Substitutions at the interface of a nanobody designed against a DUF2288 protein

The starting design is a 121-residue nanobody (VHH) modelled against a DUF2288 domain-containing protein from Pseudomonadota, whose sequence here may represent a single domain. All structures and binding effects described below are inferred by computation, not observed.

Target: MQDEFKSLRDKLHAEFAQVDWKEIERFFSRGMLINVSKELDLLAVAEAMANDDRKSVQFWIDSGGVARMTDDIALDFARRQPALWAVVVAPWILVQERIIH

Starting nanobody: QVQLQESGGGLVQAGGSLRLSCAASGTEVIFLPMGWYRQAPGKEREFVAAIERDGDTDYADSVKGRFTISRDNAKNTVYLQMNSLKPEDTAVYYCAVKVLRDDPPRFETYWGQGTQVTVSS

A model of the two together, with the target as the first chain:
């Protein structure tokens, strides 16, 4: 018997890593980057997108917490080179600046 | 294509030390997130330690204070210094690295062949 049920959260953890802007910049040019504000749980947002939870995703969009990456944010990341976390929810890459404590 | 070569395993007495090495070759591997995992007989593979692109490190609770991960970018090599070894540290240790690929976007994990660490009481 094959176990075909892996938790979505396990899959998202496998698609989760710290990245440099240089590694993901090519995806910005292709319109594939989603910025996730520092206050949100990146993996919770990724899980909701993967499950097609349109209500939760729309709520975050309306509150300004989730948005297509803008030129201003991309320029800021290119200049400051902050630590970034990325989660792939194909075809999207969700990006969040790491909060340094 | 990324290739990983582990070395440094062996037999050691409890309380002893070993240093594992993982040499990476192939595509650009400098500043990749790299880590160590281990698998004991009959157990699932478990996380041991990781070093992120910015040099930040993370450890499993069971090894904190005893193991240290480090990286030599000039040699494209990651090390795991294992001190105060216990019999429960006996396992095959695997080096791993993640690479972000295109079309579709995805992280791929590359694994080494593993190196045996045996800690006798």
């Amino acid at each position: 018997m094959q176990d075909e049920f892996k938790s979505l959260r396990d899959k998202l953890h496998a698609e989760f890593a710290q990245v440099d802007w240089k590694e993901i910049e090519r995806f910005f040019s292709r319109g594939m980057l989603i910025n996730v504000s520092k206050e949100l749980d990146l993996l919770a947002v990724a899980e909701a997108m993967a499950n097609d939870d349109r209500k939760s995703v729309q709520f975050w969009i309306d509150s300004g917490g989730v948005a297509r990456m803008t030129d201003d944010i991309a320029l800021d990341f290119a200049r400051r080179q902050p630590a970034l976390w990325a989660v792939v929810v194909a075809p999207w890459i969700l990006v969040q600046e790491r909060i340094i404590h | 294509q990324v290739q990983l070569q582990e070395s440094g395993g062996g037999l050691v007495q409890a309380g002893g030390s070993l240093r594992l090495s993982c040499a990476a070759s192939g595509t650009e591997v400098i500043f990749l997130p790299m880590g160590w995992y281990r698998q004991a007989p009959g157990k699932e593979r478990e996380f041991v330690a990781a070093i992120e692109r910015d040099g930040d490190t993370d450890y499993a609770d069971s090894v904190k204070g005893r193991f240290t991960i480090s990286r030599d970018n000039a040699k494209n090599t990651v090390y795991l210094q294992m001190n105060s070894l216990k019999p429960e540290d006996t396992a095959v240790y695997y080096c791993a690295v993640k690479v972000l690929r295109d079309d579709p976007p995805r992280f791929e994990t590359y694994w080494g062949q593993g190196t045996q660490v045996t800690v006798s009481s």

Numbering runs sequentially along each chain and follows no antibody scheme. In CDR2, binder E52 rests against target Q18 and W85, R53 forms salt bridges with D20 and E23, and D54 hydrogen-bonds to Q18. In CDR3, binder K98 hydrogen-bonds to the backbone of target F16, L100 and P105 flank helical F27, and F107 lies across the strands bearing F16, A17, V19, A86 and V88. Binder D102 and D103 pair with target R26 and R30. Each variant is built on, and compared with, the best design so far, called the parent sequence.

1. Variant D58R has lower predicted affinity than the parent sequence. Binder D58, in CDR2, has no stable target contact to lose, and the arginine variant cannot be placed reliably, so the contacts do not explain the decline.

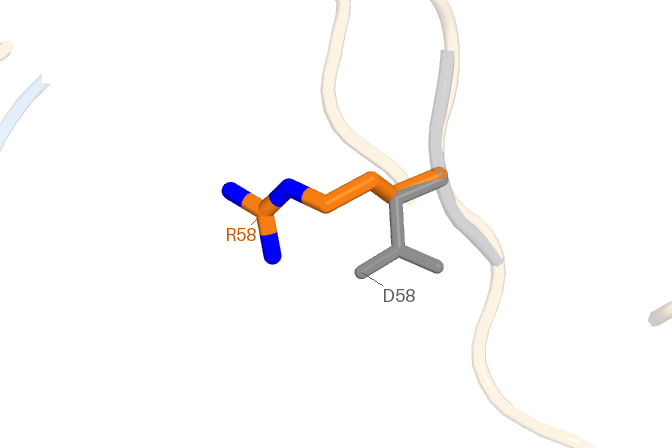
D58R overlaid on the parent pose, with old side chain gray and new orange; target residues, blue in these close-ups, are too distant to appear. Only one of the repeated predictions is pictured each time, with dashes for its possible hydrogen bonds; some don't hold up in repeat predictions, and the text doesn't count them.

2. The binder bearing V29I+V99A+D102E+T109D is predicted to engage the target less tightly than the parent, and its pose is uncertain. Of the replaced residues, only D102 holds the target, at R26 and F27. Glutamate keeps the charge, but its extra length may misalign the salt bridge; the other substitutions could also contribute.

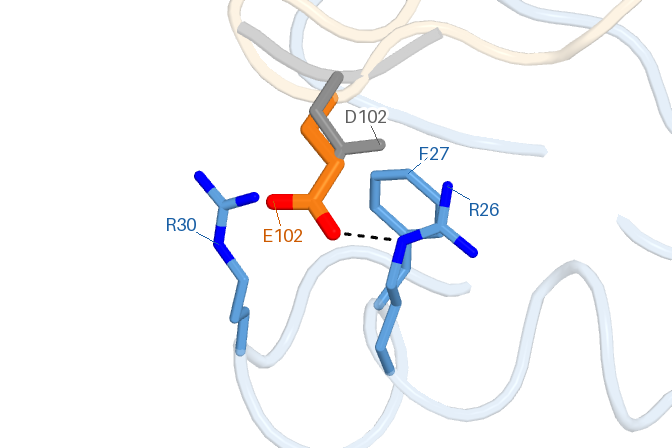
D102E with target R26, F27 and R30.

3. The E52K+D54K+K98E+F107Y variant is computed to bind less strongly, with no dependable pose. The CDR2 lysines add positive charge beside target Q18, glutamate cannot donate K98's hydrogen bond to the F16 backbone, and tyrosine brings a hydroxyl to a hydrophobic site. Any of these could be responsible.

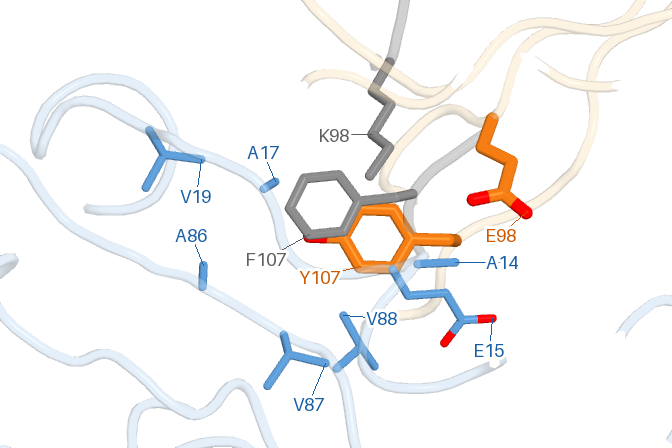
F107Y and K98E near target A14, E15, A17, V19, A86 and V88.

4. For D54P+D103V+P105G, the prediction is worse binding. The pose is unresolved, but proline lacks the polar group that bonded to target Q18, valine cannot pair with R30, and glycine removes the ring that met F27, M32 and I93.

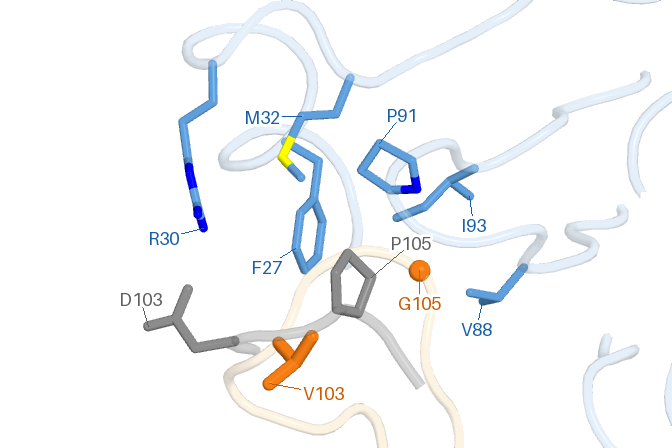
P105G and D103V overlaid on the parent pose, near target F27, R30, M32 and I93.

5. Variant R53K+P105F+R106H has lower predicted affinity and no settled placement. Lysine may bridge target D20 and E23 less well than arginine's broad guanidinium group, and phenylalanine may crowd the space proline fills. Binder R106 only grazes target V88 in the parent.

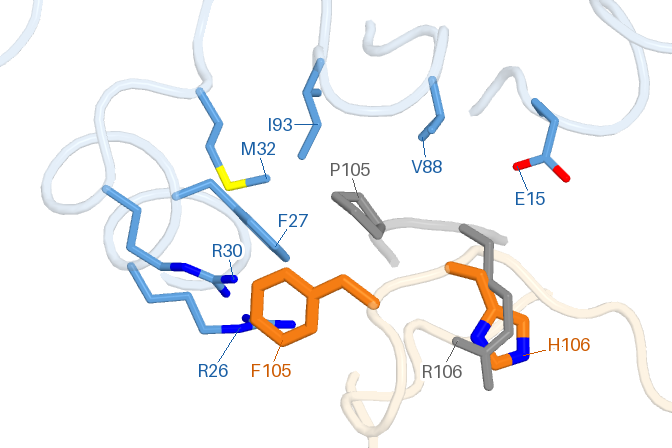
P105F and R106H overlaid on the parent pose, near target E15, F27, M32, V88 and I93.

6. The binder bearing D54E+P105G+R106A+F107I is expected to hold the target less tightly, in an undetermined orientation. It lengthens the side chain bonded to target Q18 and removes both the P105 and F107 rings, plausibly depleting the hydrophobic contact around F27 and V88.

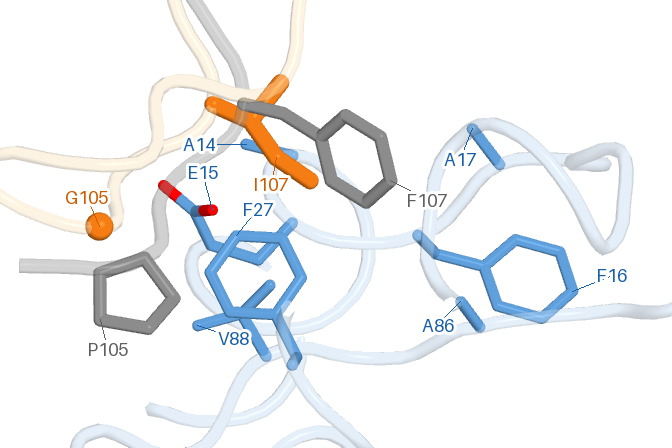
F107I and P105G overlaid on the parent pose, near target F16, A17, F27, A86 and V88.

7. The K98Y variant is modelled as engaging less strongly than the parent. No credible pose emerges, but this isolated substitution suggests that a bulky, rigid ring cannot replace the flexible lysine in reaching the backbone of target F16.

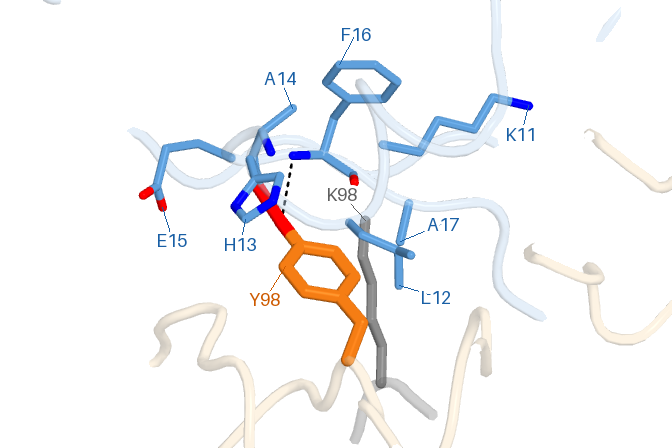
K98Y with target K11 through A17.

8. In short, D103T is predicted to bind worse. Threonine is neutral and cannot reproduce the salt bridge to target R30. That is a plausible cause, although the variant's placement is too uncertain to confirm it.

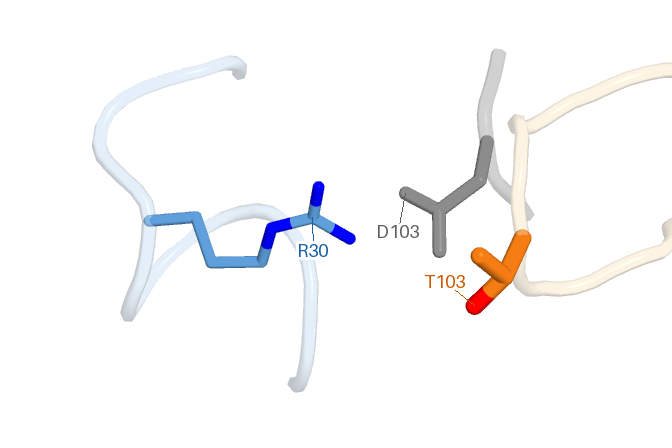
D103T overlaid on the parent pose, beside target R30.

9. Variant D54Y has higher predicted affinity and becomes the parent sequence. Where aspartate only hydrogen-bonded to target Q18, tyrosine bonds to it through the backbone, lies against Q18 and A83, and hydrogen-bonds to D20. A ring with a polar tip appears to suit this mixed surface, and it removes a negative charge near D20. The pose also shifts: binder I30 meets target E23, P33 meets A17, and K98 bonds to the A14 backbone.

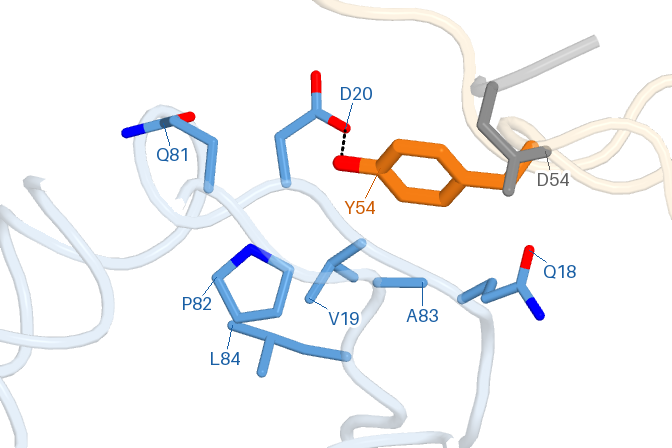
D54Y with target Q18, V19, D20 and A83.

10. The binder bearing Y54N+D58Y+L100R is predicted to bind far less tightly than this parent, and its position cannot be established. Asparagine gives up the ring against target Q18 and A83, while arginine places a charge where leucine met F27, near the positive R26. The replaced D58 has no lasting contact.

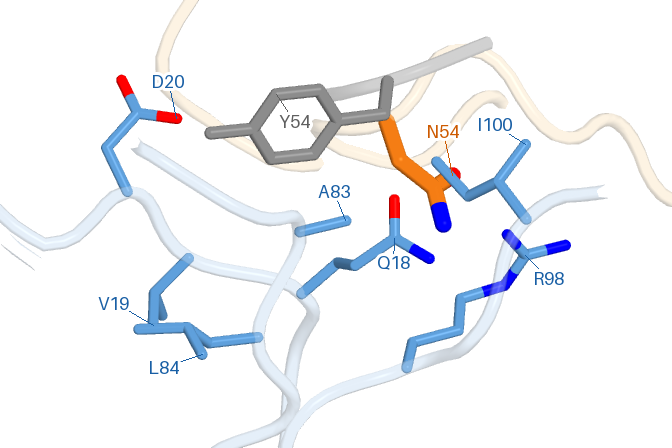
Y54N overlaid on the parent pose, near target Q18, D20, A83 and R98.

11. The Y54N+R101Y+R106L variant is computed to engage far less strongly, again without a reliable pose. Both binder arginines only brush the target in the parent, so losing Y54 is the likeliest cause, though it is not isolated.

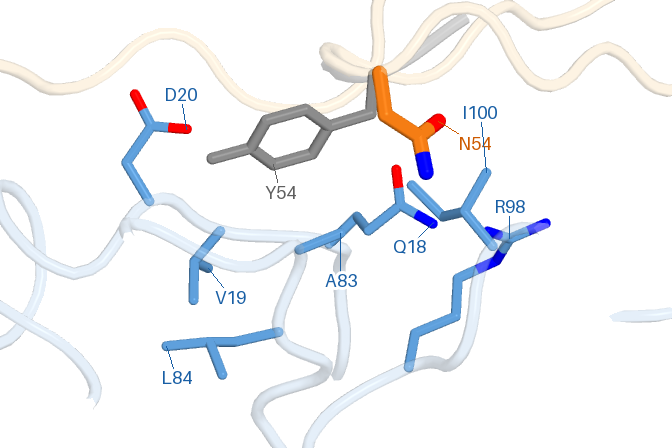
Y54N overlaid on the parent pose, with target Q18, V19, D20 and A83.

12. For L32I+Y54L+D58P+F107L, the forecast is much worse binding and an indeterminate pose. The leucines lack the flat faces that Y54 and F107 present to the target, and neither has Y54's hydroxyl. Isoleucine also reshapes the CDR1 contact with target A17 and V19, and proline may strain CDR2.

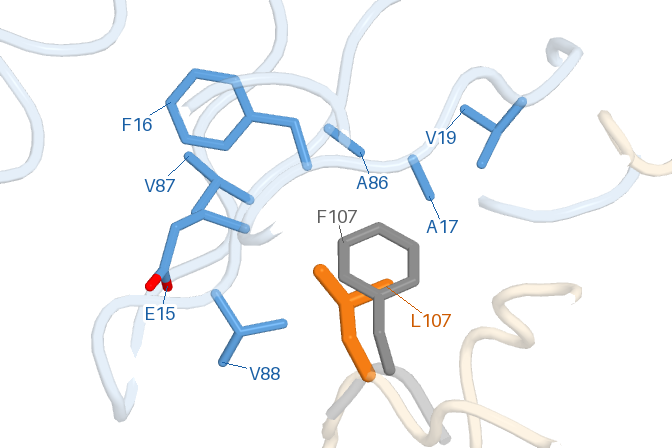
F107L with target E15, F16, A17, V19, A86 and V88.

13. Variant L32N has lower predicted affinity than the parent. Binder L32 covers target A17 and V19, whereas asparagine merely skims E23, apparently surrendering hydrophobic contact without a hydrogen bond in return. The contact of binder I30 with E23 and the bond from K98 to the A14 backbone also disappear.

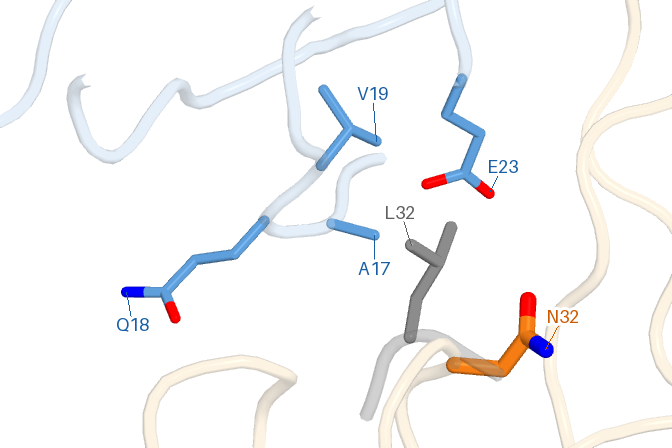
L32N with target A17, Q18, V19 and E23.

14. The binder bearing I30T+L32N+P33G is predicted to engage far more tightly and becomes the parent sequence. Binder N32 now hydrogen-bonds to target E23 and the Q18 backbone, T30 retains the contact with E23, and G33 relinquishes A17. Binder F47 and D58 reach target H13, although backbone hydrogen bonds to target A14, E15 and R26 are lost. Since L32N alone is unfavorable, the difference lies with I30T, P33G or both; replacing proline with glycine may free CDR1 to orient the asparagine.

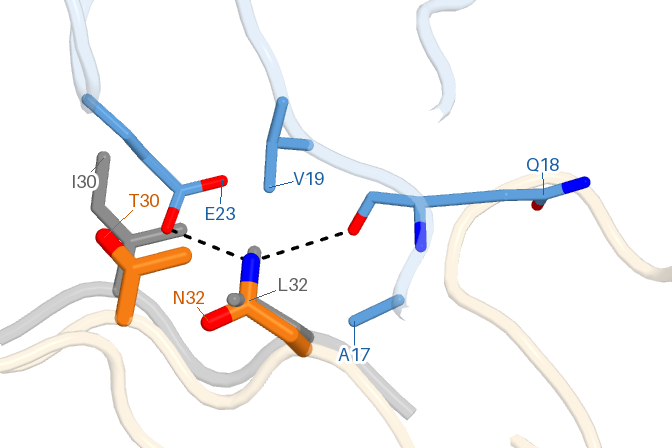
L32N and I30T with target A17, Q18, V19 and E23.

15. The E52R+R101S+R106W variant is expected to bind far less strongly, and no pose is well supported. Binder R101 and R106 are peripheral, but E52 bonds to the backbone of target Q18 and rests on W85. A long, positive side chain may fit poorly there, though the added tryptophan could also interfere.

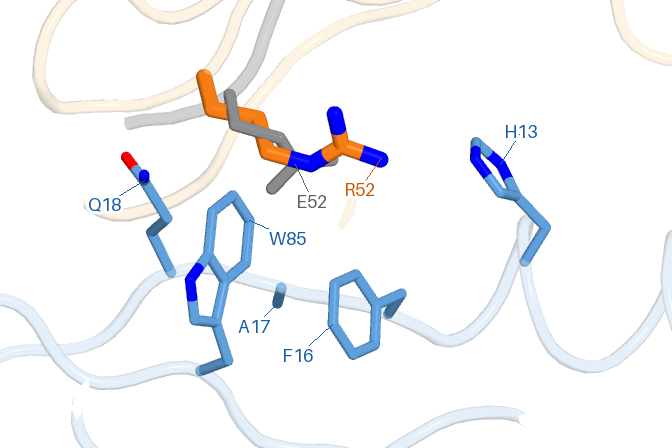
E52R with target H13, F16, A17, Q18 and W85.

16. In short, E52Y+D58R+L100F+R106T is predicted to bind better, and it becomes the parent sequence. Binder Y52 trades a hydrogen bond for broader packing across target F16, A17, Q18 and W85. Binder R58 leaves aspartate's partners R9 and H13 for F16, F100 extends leucine's contact with F27 to E23 and I24, and T106 bonds to E15. Binder framework residues Y37, E44 and R45 gain contacts with target A14, F5 and E4, while the T30 contact and the D103 salt bridge lapse. Greater aromatic coverage may underlie the gain, but no substitution is isolated. D58R, unfavorable alone in the starting design, is at least tolerated here.

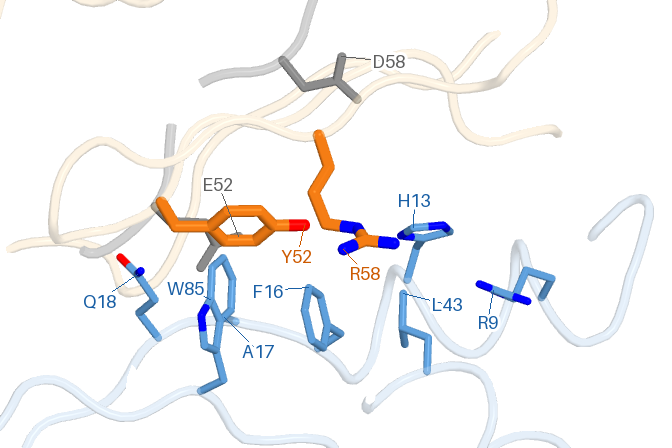
E52Y and D58R with target R9, H13, F16, Q18 and W85.

17. Variant Y54G+R58K+K98R+P105A has far lower predicted affinity. Glycine keeps the backbone bond to target Q18 but loses tyrosine's other contacts with Q18, D20, A83 and R98. The arginine at binder position 98 still touches target A14 but misses lysine's bonds to the H13 and F16 backbone. Binder A105 no longer reaches target M32, and R53 loses its bond to Q18. These losses probably outweigh the contact that binder K58 adds with W85.

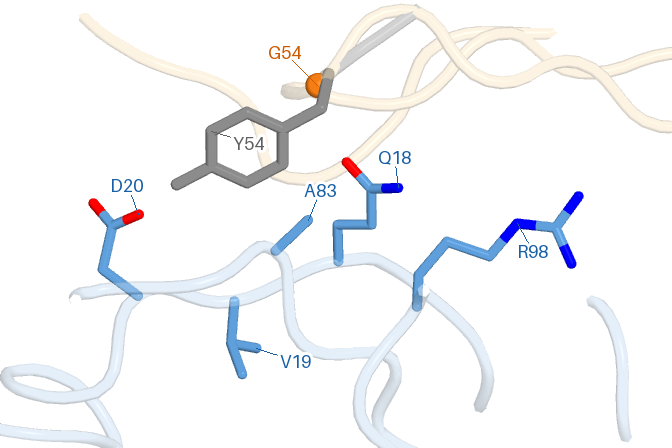
Y54G with target Q18, V19, D20, A83 and R98.

18. The binder bearing P104G is modelled as engaging less tightly. Binder P104 has no persistent target contact, and glycine only grazes target R26 and F27. Yet binder K98 loses its bonds to H13 and F16, and D102 leaves F27, against modest gains by N32 and Y37. The proline may therefore act indirectly, by holding CDR3 in shape.

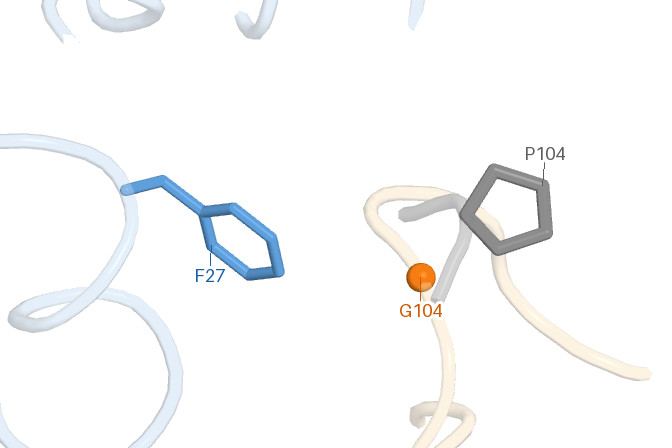
P104G beside target F27.

19. The R53E+G55Y+F100W+D102L variant is computed to bind far less strongly, with no trustworthy placement. Glutamate would face the like charges of target D20 and E23, and leucine cannot form the salt bridge to R26. Tyrosine and tryptophan also add bulk near Q18 and F27, so the cause remains unassigned.

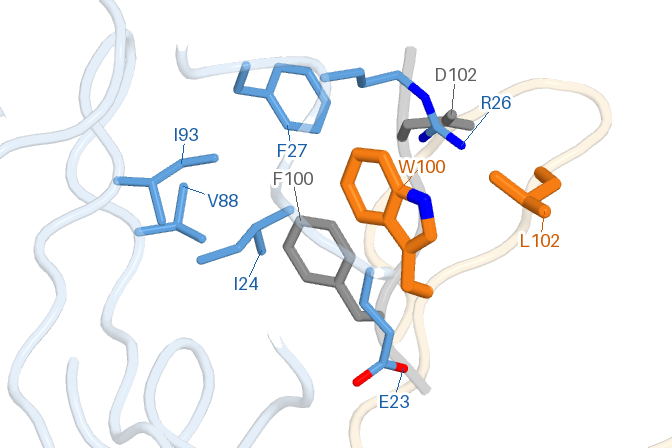
F100W and D102L overlaid on the parent pose, near target E23, I24, R26 and F27.

The best design overall is variant 16, which carries I30T+L32N+P33G+E52Y+D54Y+D58R+L100F+R106T. Its interface is modelled with confidence, and it is predicted to bind far better than the starting design.

Final nanobody: QVQLQESGGGLVQAGGSLRLSCAASGTEVTFNGMGWYRQAPGKEREFVAAIYRYGDTRYADSVKGRFTISRDNAKNTVYLQMNSLKPEDTAVYYCAVKVFRDDPPTFETYWGQGTQVTVSS

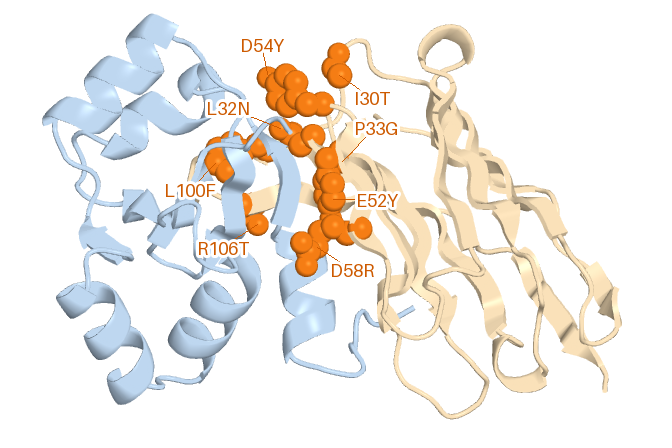
The final complex, with target pale blue, binder pale orange and substituted side chains as orange spheres.

The predictions favor a binder that covers the target's F16 to V19 strand and its surroundings with aromatic side chains: Y52 against W85, Y54 between Q18, D20 and A83, and F107 over A86 and V88. The single-substitution evidence is clearest for Y54. Around target F27, they favor hydrophobic F100 and P105, supported by P104. Polar positions need matched partners, with binder K98 reaching the H13 and F16 backbone, R53 facing D20 and E23, and D102 facing R26. Binder N32 is favored alongside T30 and G33, and the framework extends the interface to the target's N-terminal E4 to K6. The predictions disfavor introducing N32 alone, placing tyrosine at binder position 98 or replacing P104 with glycine. On the weaker evidence of combined substitutions, they also argue against shrinking Y54 or F107, replacing P105, and putting positive charge at position 52 or negative charge at 53.